User: A tryptophan sits on one strand of this site, with two arginines nearby. The target is a DUF2442 domain-containing protein from the Terrabacteria group, and the binder is a nanobody.

Target: MYIIDGIAYAGEQKPALRVSGVRPLDDFRLWVRFSTGETKIFDCKPLFKLPIFAPLRTPETFHSVYIDYGVVTWMGGTIDIAPETLYDGGAPVQEASPA

Starting nanobody: EVQLLESGGGEVQPGGSLRLSCAASGSTWRLISSSWYRQAPGKQREWVSTISTGGGTYYAESVKGRFTISRDNAKNTLYLQMSSLRAEDTAVYYCARIYESVDDPTDRAMYWGQGTLVTVKP

This is the structural model for those sequences.
Amino acid sequence: MYIIDGIAYAGEQKPALRVSGVRPLDDFRLWVRFSTGETKIFDCKPLFKLPIFAPLRTPETFHSVYIDYGVVTWMGGTIDIAPETLYDGGAPVQEASPA
Amino acid sequence: EVQLLESGGGEVQPGGSLRLSCAASGSTWRLISSSWYRQAPGKQREWVSTISTGGGTYYAESVKGRFTISRDNAKNTLYLQMSSLRAEDTAVYYCARIYESVDDPTDRAMYWGQGTLVTVKP
Repeated sequence: MYIIDGIAYAGEQKPALRVSGVRPLDDFRLWVRFSTGETKIFDCKPLFKLPIFAPLRTPETFHSVYIDYGVVTWMGGTIDIAPETLYDGGAPVQEASPA
Repeated sequence: EVQLLESGGGEVQPGGSLRLSCAASGSTWRLISSSWYRQAPGKQREWVSTISTGGGTYYAESVKGRFTISRDNAKNTLYLQMSSLRAEDTAVYYCARIYESVDDPTDRAMYWGQGTLVTVKP
């Protein structure tokens, strides 16, 4: 979905941004590699205010993250974060993946 | 490709018990967690229970105290022991596993079984 002049449109003007790699870090952060080749660290803690994300406060749940068709996902599809959200809210990092 | 096959579903009376099994094919990837999910007719699929590689067990509040997740690593098999079954437990039960690549630990995927039907008769 994209928006022009406040009107939402179905579909995408360009290939969708996708996540190609994800790693849970300490303190509810995610290391994320995007389809652009860029990498960022995203702090999930601000999202915990929203009820849909509350289960991620459990560390085991948070660490059971995976990628589903390019989307960062938990709990079998119940919880996900759009790649654009991770991209816009993430902080750039050096190119090496975390150990 | 990891393949997961559930079994052990069937019909039971309220208060009854069933044990579900999920056999998994072998994989060279690292197993992160194994889980059970369920989907009742007309409802969204919901998480039931997870066992982590380290052996920690976790349960949805609706099944806590009634269901027990376990595994047999030698048989690569996940179990769900269900007790004190209720009508609201009627659902198709799915096993799922999250794996990560040993060569690239950011490469993580979930694999699903085909499901096994549990019916708790009224």

How do they meet?

Model: Every structure and outcome here is computed, and none has been checked by experiment. Numbering is sequential along each chain, with no antibody scheme. The nanobody's CDR3 loop lies across target Trp31, Arg23, Arg33 and Tyr66, its framework covers target Met75 and Gly76, and CDR2 reaches target Glu60. Each candidate carries swaps in the nanobody and is compared with the parent, the best design so far.

User: What about arginine in place of Ser33 and glutamine in place of Thr106?

Model: Ser33, in CDR1, grazes target Ser64. Thr106, in CDR3, rests against target Gly21, Val22 and Trp31, pairs backbones with Val22 and hydrogen-bonds to target Arg33. The candidate ranks far worse. No reliable pose emerges; either larger side chain might crowd the interface.

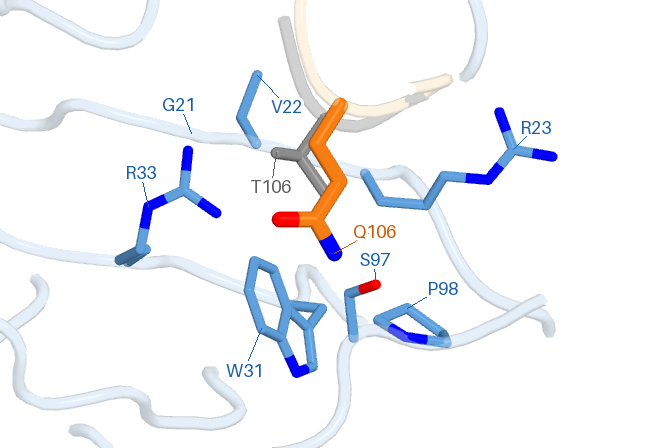
Glutamine (orange) in place of Thr106 (gray), overlaid on the parent's pose, with target residues including Val22, Trp31 and Arg33 in blue. In every panel, a dashed line is a polar contact in that particular model; the text counts only contacts that most of the models share.

User: And tyrosine in place of Thr106, with tryptophan in place of Met110?

Model: Thr106 sits against target Trp31, while Met110, also in CDR3, touches target Tyr66 and Gly76. This pair is expected to reduce affinity sharply. The complex is uncertain, and the rings may simply be too bulky.

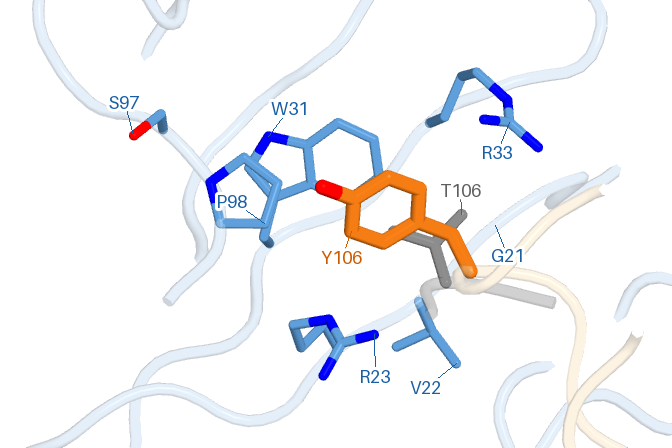
Tyrosine in place of Thr106, near target Val22, Trp31 and Arg33.

User: Tyrosine in place of Val102 and leucine in place of Arg108?

Model: Both are in CDR3. Val102 has no steady contact. Arg108 lies against target Pro24, Val65 and Tyr66, hydrogen-bonds to the backbones of His63 and Val65, and pairs backbones with Ile67, despite the like charge of target Arg23 nearby. The result ranks far worse, with no dependable pose. Leucine's inability to form side-chain hydrogen bonds is a plausible cause.

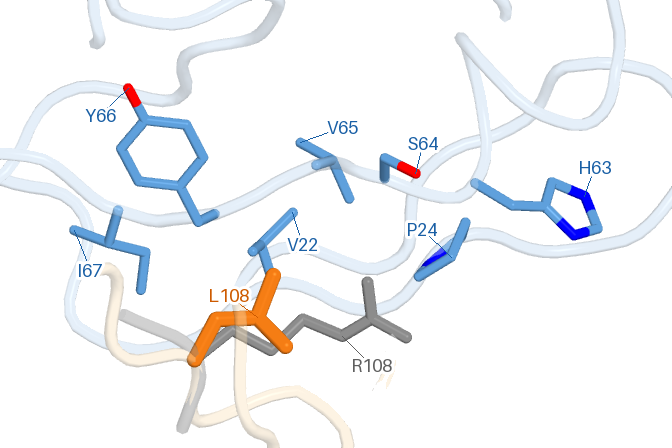
Leucine in place of Arg108, overlaid on the parent's pose near target His63, Val65 and Tyr66.

User: Threonine in place of Ser52, plus histidine in place of Met110?

Model: Ser52, in CDR2, brushes target Glu60, and Met110 leans on target Tyr66 and Gly76. Predicted affinity falls steeply, and the nanobody's placement is unclear. Polar histidine may suit that surface poorly, though either swap could be responsible.

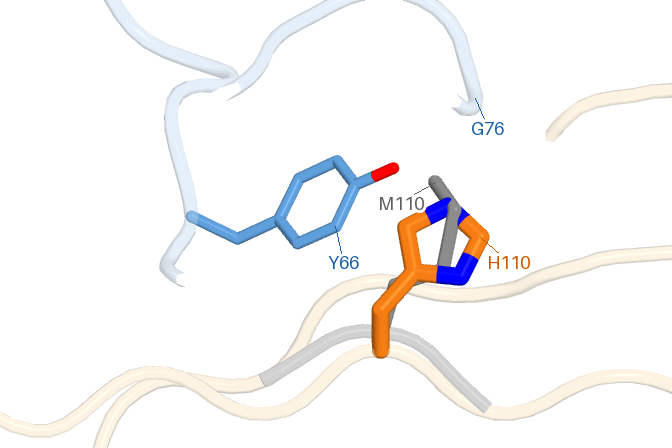
Histidine in place of Met110, beside target Tyr66 and Gly76.

User: What of aspartate in place of Thr106 and glycine in place of Arg108?

Model: The old residues cover the target's Trp31 and Tyr66 patches, respectively. This candidate ranks far worse and lacks a trustworthy pose. Glycine removes a bonding side chain, and aspartate may be costly to bury.

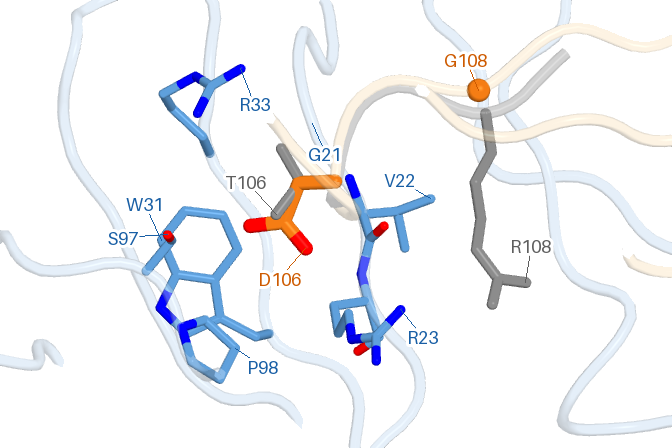
Glycine in place of Arg108 and aspartate in place of Thr106, overlaid on the parent's pose near target Arg23, Trp31 and Arg33.

User: Arginine in place of both Tyr58 and Ala109?

Model: Tyr58, in CDR2, rests on target Glu60, while Ala109, in CDR3, skims target Tyr66 and Ile67. The candidate ranks better and becomes the parent. Arg58 touches and hydrogen-bonds to target Thr61, whereas Arg109 only grazes Tyr66. The new bond may explain the gain, but neither swap is isolated.

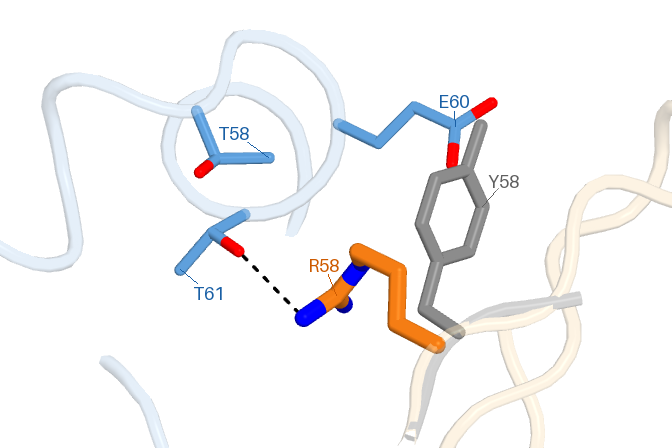
Arginine in place of Tyr58, near target Thr58, Glu60 and Thr61.

User: How does valine in place of Met110 fare?

Model: Met110 spans target Tyr66 and Gly76. The ranking is about level, so the parent stays. Valine keeps only the Tyr66 contact. Elsewhere, target Arg23 loses both its salt bridge to binder Glu100 and its closeness to binder Arg108. A smaller hydrophobic residue seems sufficient here.

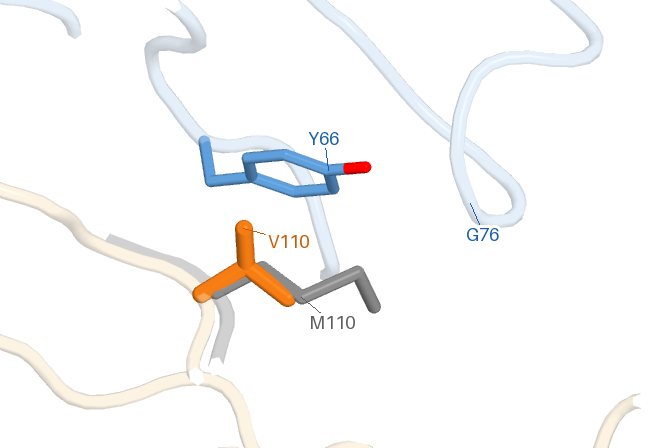
Valine in place of Met110, beside target Tyr66 and Gly76.

User: Histidine in place of both Ser52 and Arg108?

Model: Ser52 has no steady contact in this parent, while Arg108 bonds to the target backbone at His63 and Val65. Affinity is expected to drop greatly. No pose is convincing, perhaps because histidine cannot match arginine's reach.

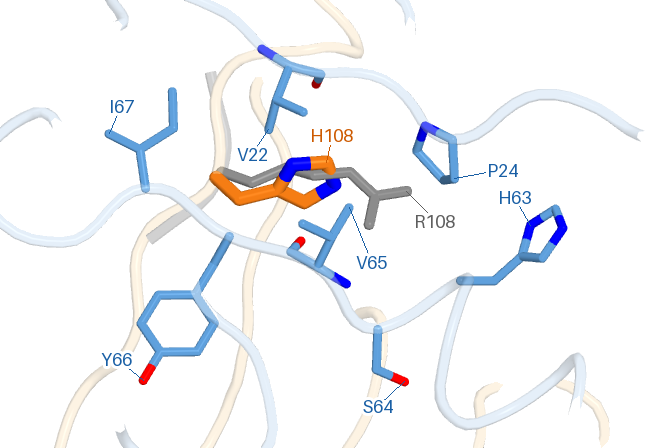
Histidine in place of Arg108, overlaid on the parent's pose near target His63, Val65 and Tyr66.

User: And lysine in place of Ser52, with threonine in place of Arg108?

Model: These replace the same free serine and backbone-binding arginine. The pair ranks far worse, leaving the placement unresolved. A positive charge added in CDR2 apparently cannot stand in for Arg108's contacts.

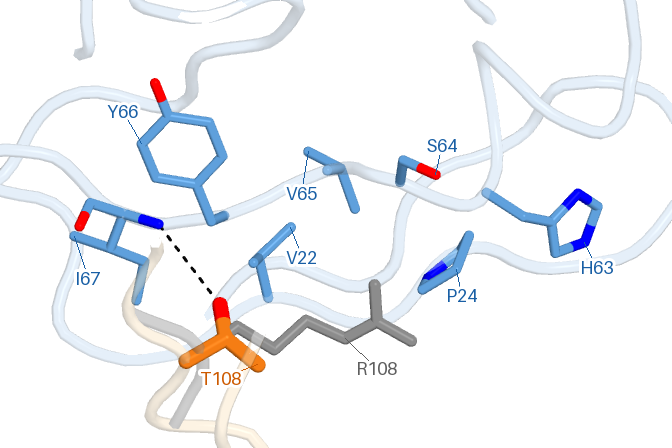
Threonine in place of Arg108, near target Pro24, Val65 and Tyr66.

User: Methionine in place of Asp104 and asparagine in place of Arg108?

Model: Asp104, in CDR3, forms a salt bridge with target Arg33, and Arg108 lies along target Val65 and Tyr66. A large loss of affinity is predicted, without a credible pose. Methionine cannot make the bridge, and asparagine is probably too short for arginine's bonds.

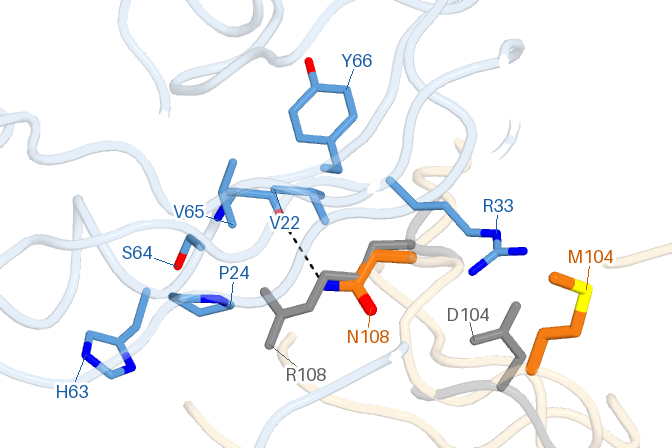
Asparagine in place of Arg108 and methionine in place of Asp104, near target Arg33, Val65 and Tyr66.

User: What about glutamine in place of Gly56 and lysine in place of Thr106?

Model: Gly56, in CDR2, has no lasting contact, while Thr106 touches target Trp31 and bonds to target Arg33. This ranks far worse. Gln56 brushes target Glu60. Lys106 touches target Gly21, Arg23 and Trp31 and keeps the backbone pairing with Val22, but the Arg33 bond is gone. A positive charge near two arginines is likely unfavorable.

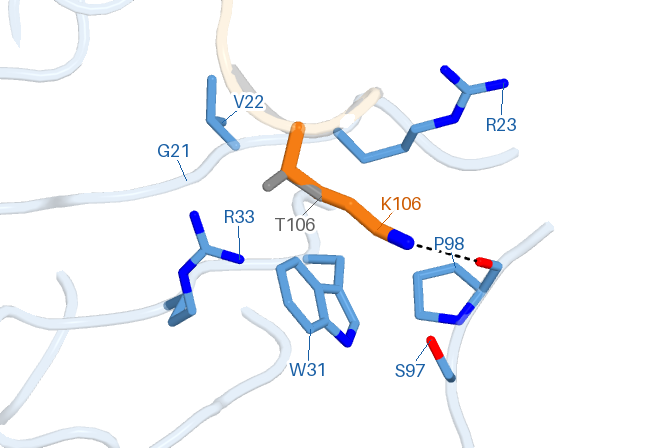
Lysine in place of Thr106, near target Arg23, Trp31 and Arg33.

User: Threonine in place of Ser33?

Model: Ser33 lightly touches target Ser64. Predicted affinity is essentially unchanged, and the swap is not kept. Threonine makes the same glancing contact, so its extra methyl seems to add little. Binder Arg108 is also no longer close to target Arg23, with no evident benefit.

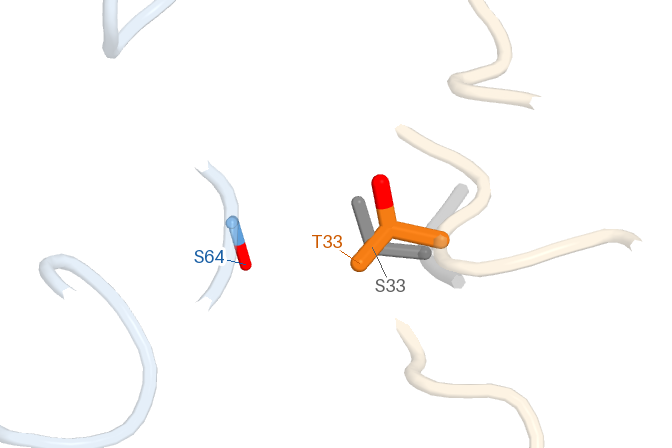
Threonine in place of Ser33, beside target Ser64.

User: Glycine in place of Arg109?

Model: Arg109 only skims target Tyr66. The candidate ranks far worse, with no reliable pose. Contacts do not explain this. Since alanine is tolerated here in the starting design, glycine may make the loop too flexible.

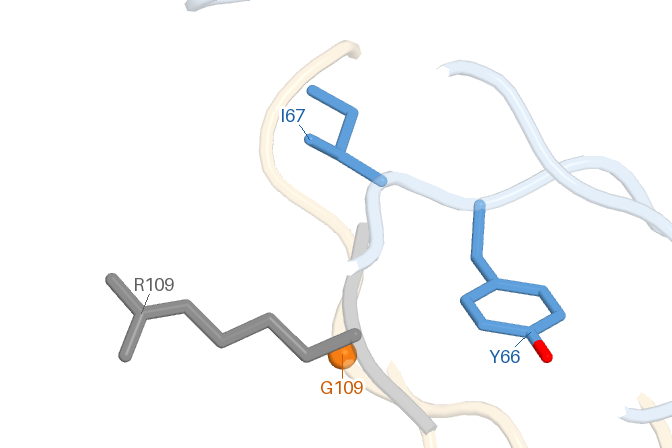
Glycine in place of Arg109, overlaid on the parent's pose near target Tyr66 and Ile67.

User: Leucine in place of Arg108, together with valine in place of Met110?

Model: Both old residues touch target Tyr66. The pair is expected to reduce affinity severely, and its pose is uncertain. Valine alone is about neutral, which points to the loss of Arg108.

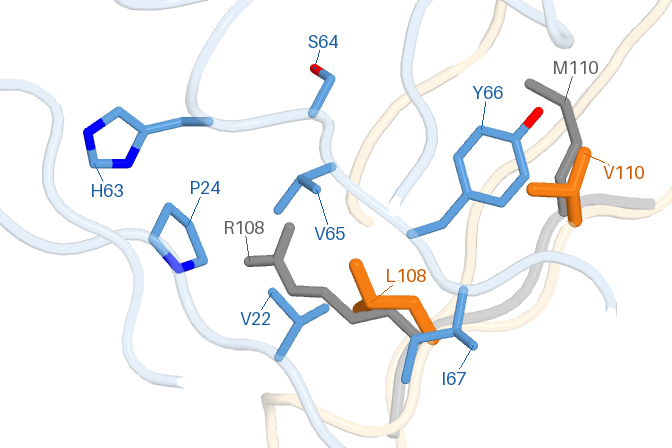
Leucine in place of Arg108 and valine in place of Met110, overlaid on the parent's pose near target Val65 and Tyr66.

User: And isoleucine in place of Arg108, by itself?

Model: Arg108 rests on target Pro24, Val65 and Tyr66 while bonding to the nearby backbone. This single swap ranks far worse and yields no dependable pose. Hydrophobic bulk apparently cannot replace arginine's length and hydrogen-bond donors.

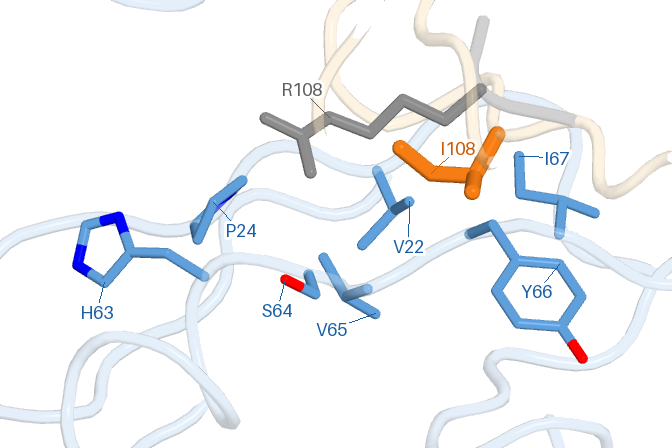
Isoleucine in place of Arg108, overlaid on the parent's pose near target Pro24, His63 and Val65.

User: Valine in place of Ile32 and serine in place of Gly56?

Model: Ile32, in CDR1, grazes target His63, and Gly56 has no steady partner. The swaps are expected to enhance affinity, and both pass into the new parent. Val32 still grazes His63, while Ser56 hydrogen-bonds to target Glu60. That hydroxyl is the likelier contributor, though the effects cannot be separated.

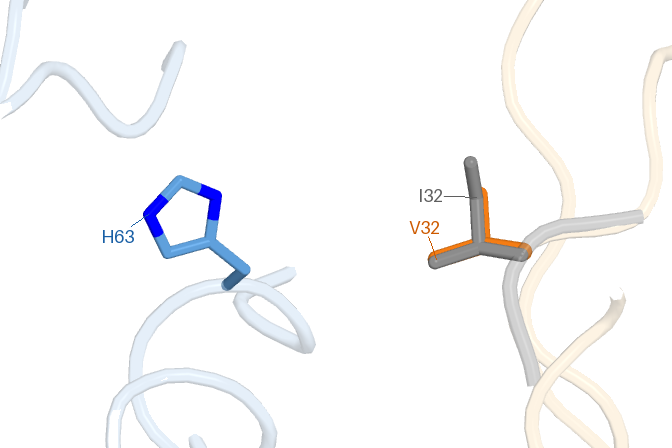
Valine in place of Ile32, beside target His63.

User: Tryptophan in place of Ile98, with glutamate in place of Pro105?

Model: In CDR3, Ile98 sits against target Ser64 and Tyr66, and Pro105 now just brushes target Val22. The candidate ranks far worse, with no clear placement. Tryptophan may overfill the space, or losing proline may loosen the loop.

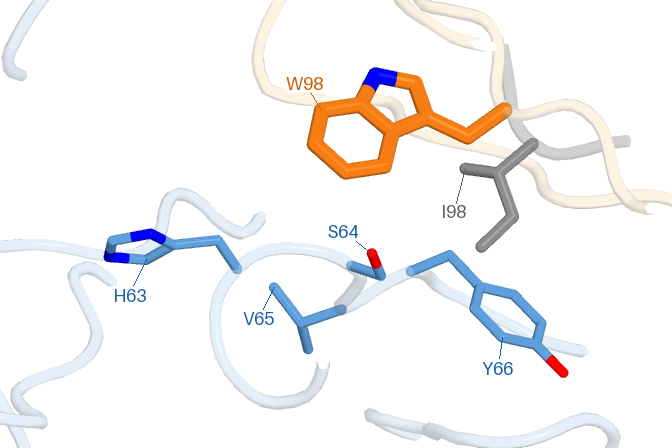
Tryptophan in place of Ile98, near target Ser64 and Tyr66.

User: Glutamine in place of Arg58?

Model: In this parent, binder Arg58 leans on target Thr58. The candidate ranks better and becomes the parent. Gln58 touches both target Thr58 and Glu60, suggesting that a shorter, neutral side chain fits this edge more snugly.

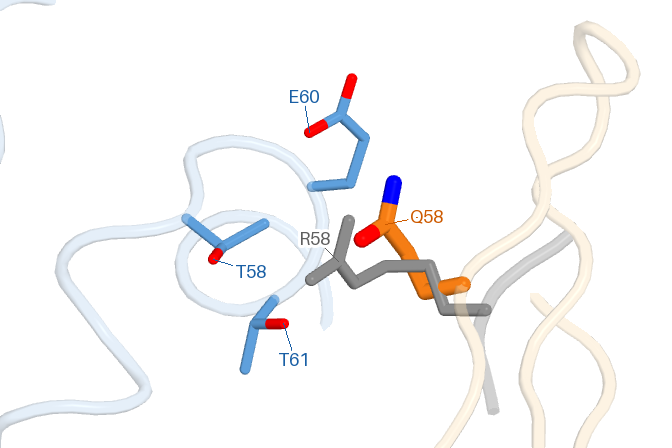
Glutamine in place of Arg58, near target Thr58, Glu60 and Thr61.

User: Which design is best overall?

Model: The one carrying Val32, Ser56, Gln58 and Arg109. It ranks far better than the start, with a confidently predicted interface.

Its sequence: EVQLLESGGGEVQPGGSLRLSCAASGSTWRLVSSSWYRQAPGKQREWVSTISTGGSTQYAESVKGRFTISRDNAKNTLYLQMSSLRAEDTAVYYCARIYESVDDPTDRRMYWGQGTLVTVKP

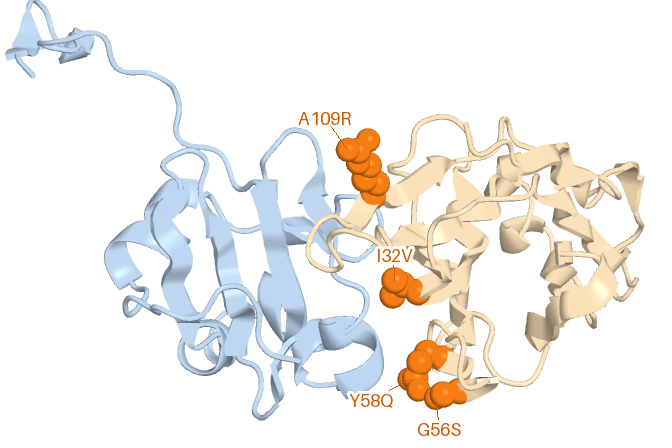
The whole final complex, with the target pale blue, the binder pale orange and side chains that differ from the start as orange spheres.

User: What does this target want from a binder?

Model: The predictions favor a CDR3 anchored by Arg108, long enough to hydrogen-bond to the target backbone at His63 and Val65. They also favor small, neutral Thr106 against target Trp31, although its replacements all come paired with other swaps. Binder Glu100 and Asp104 supply acidic partners for target Arg23 and Arg33. Moderately sized hydrophobic residues at binder positions 98 and 110 cover target Tyr66, while the framework aromatics Tyr37, Trp47 and Trp112 cover target Met75 and Gly76.

Every predicted gain includes a CDR2 swap near target Glu60, where the best design has neutral, polar Ser56 and Gln58. Both touch that glutamate, though the serine's hydrogen bond does not persist. The predictions argue against replacing binder Arg108 or putting glycine at 109 and, less directly, against bulk or charge at 106 and rings at 98 or 110.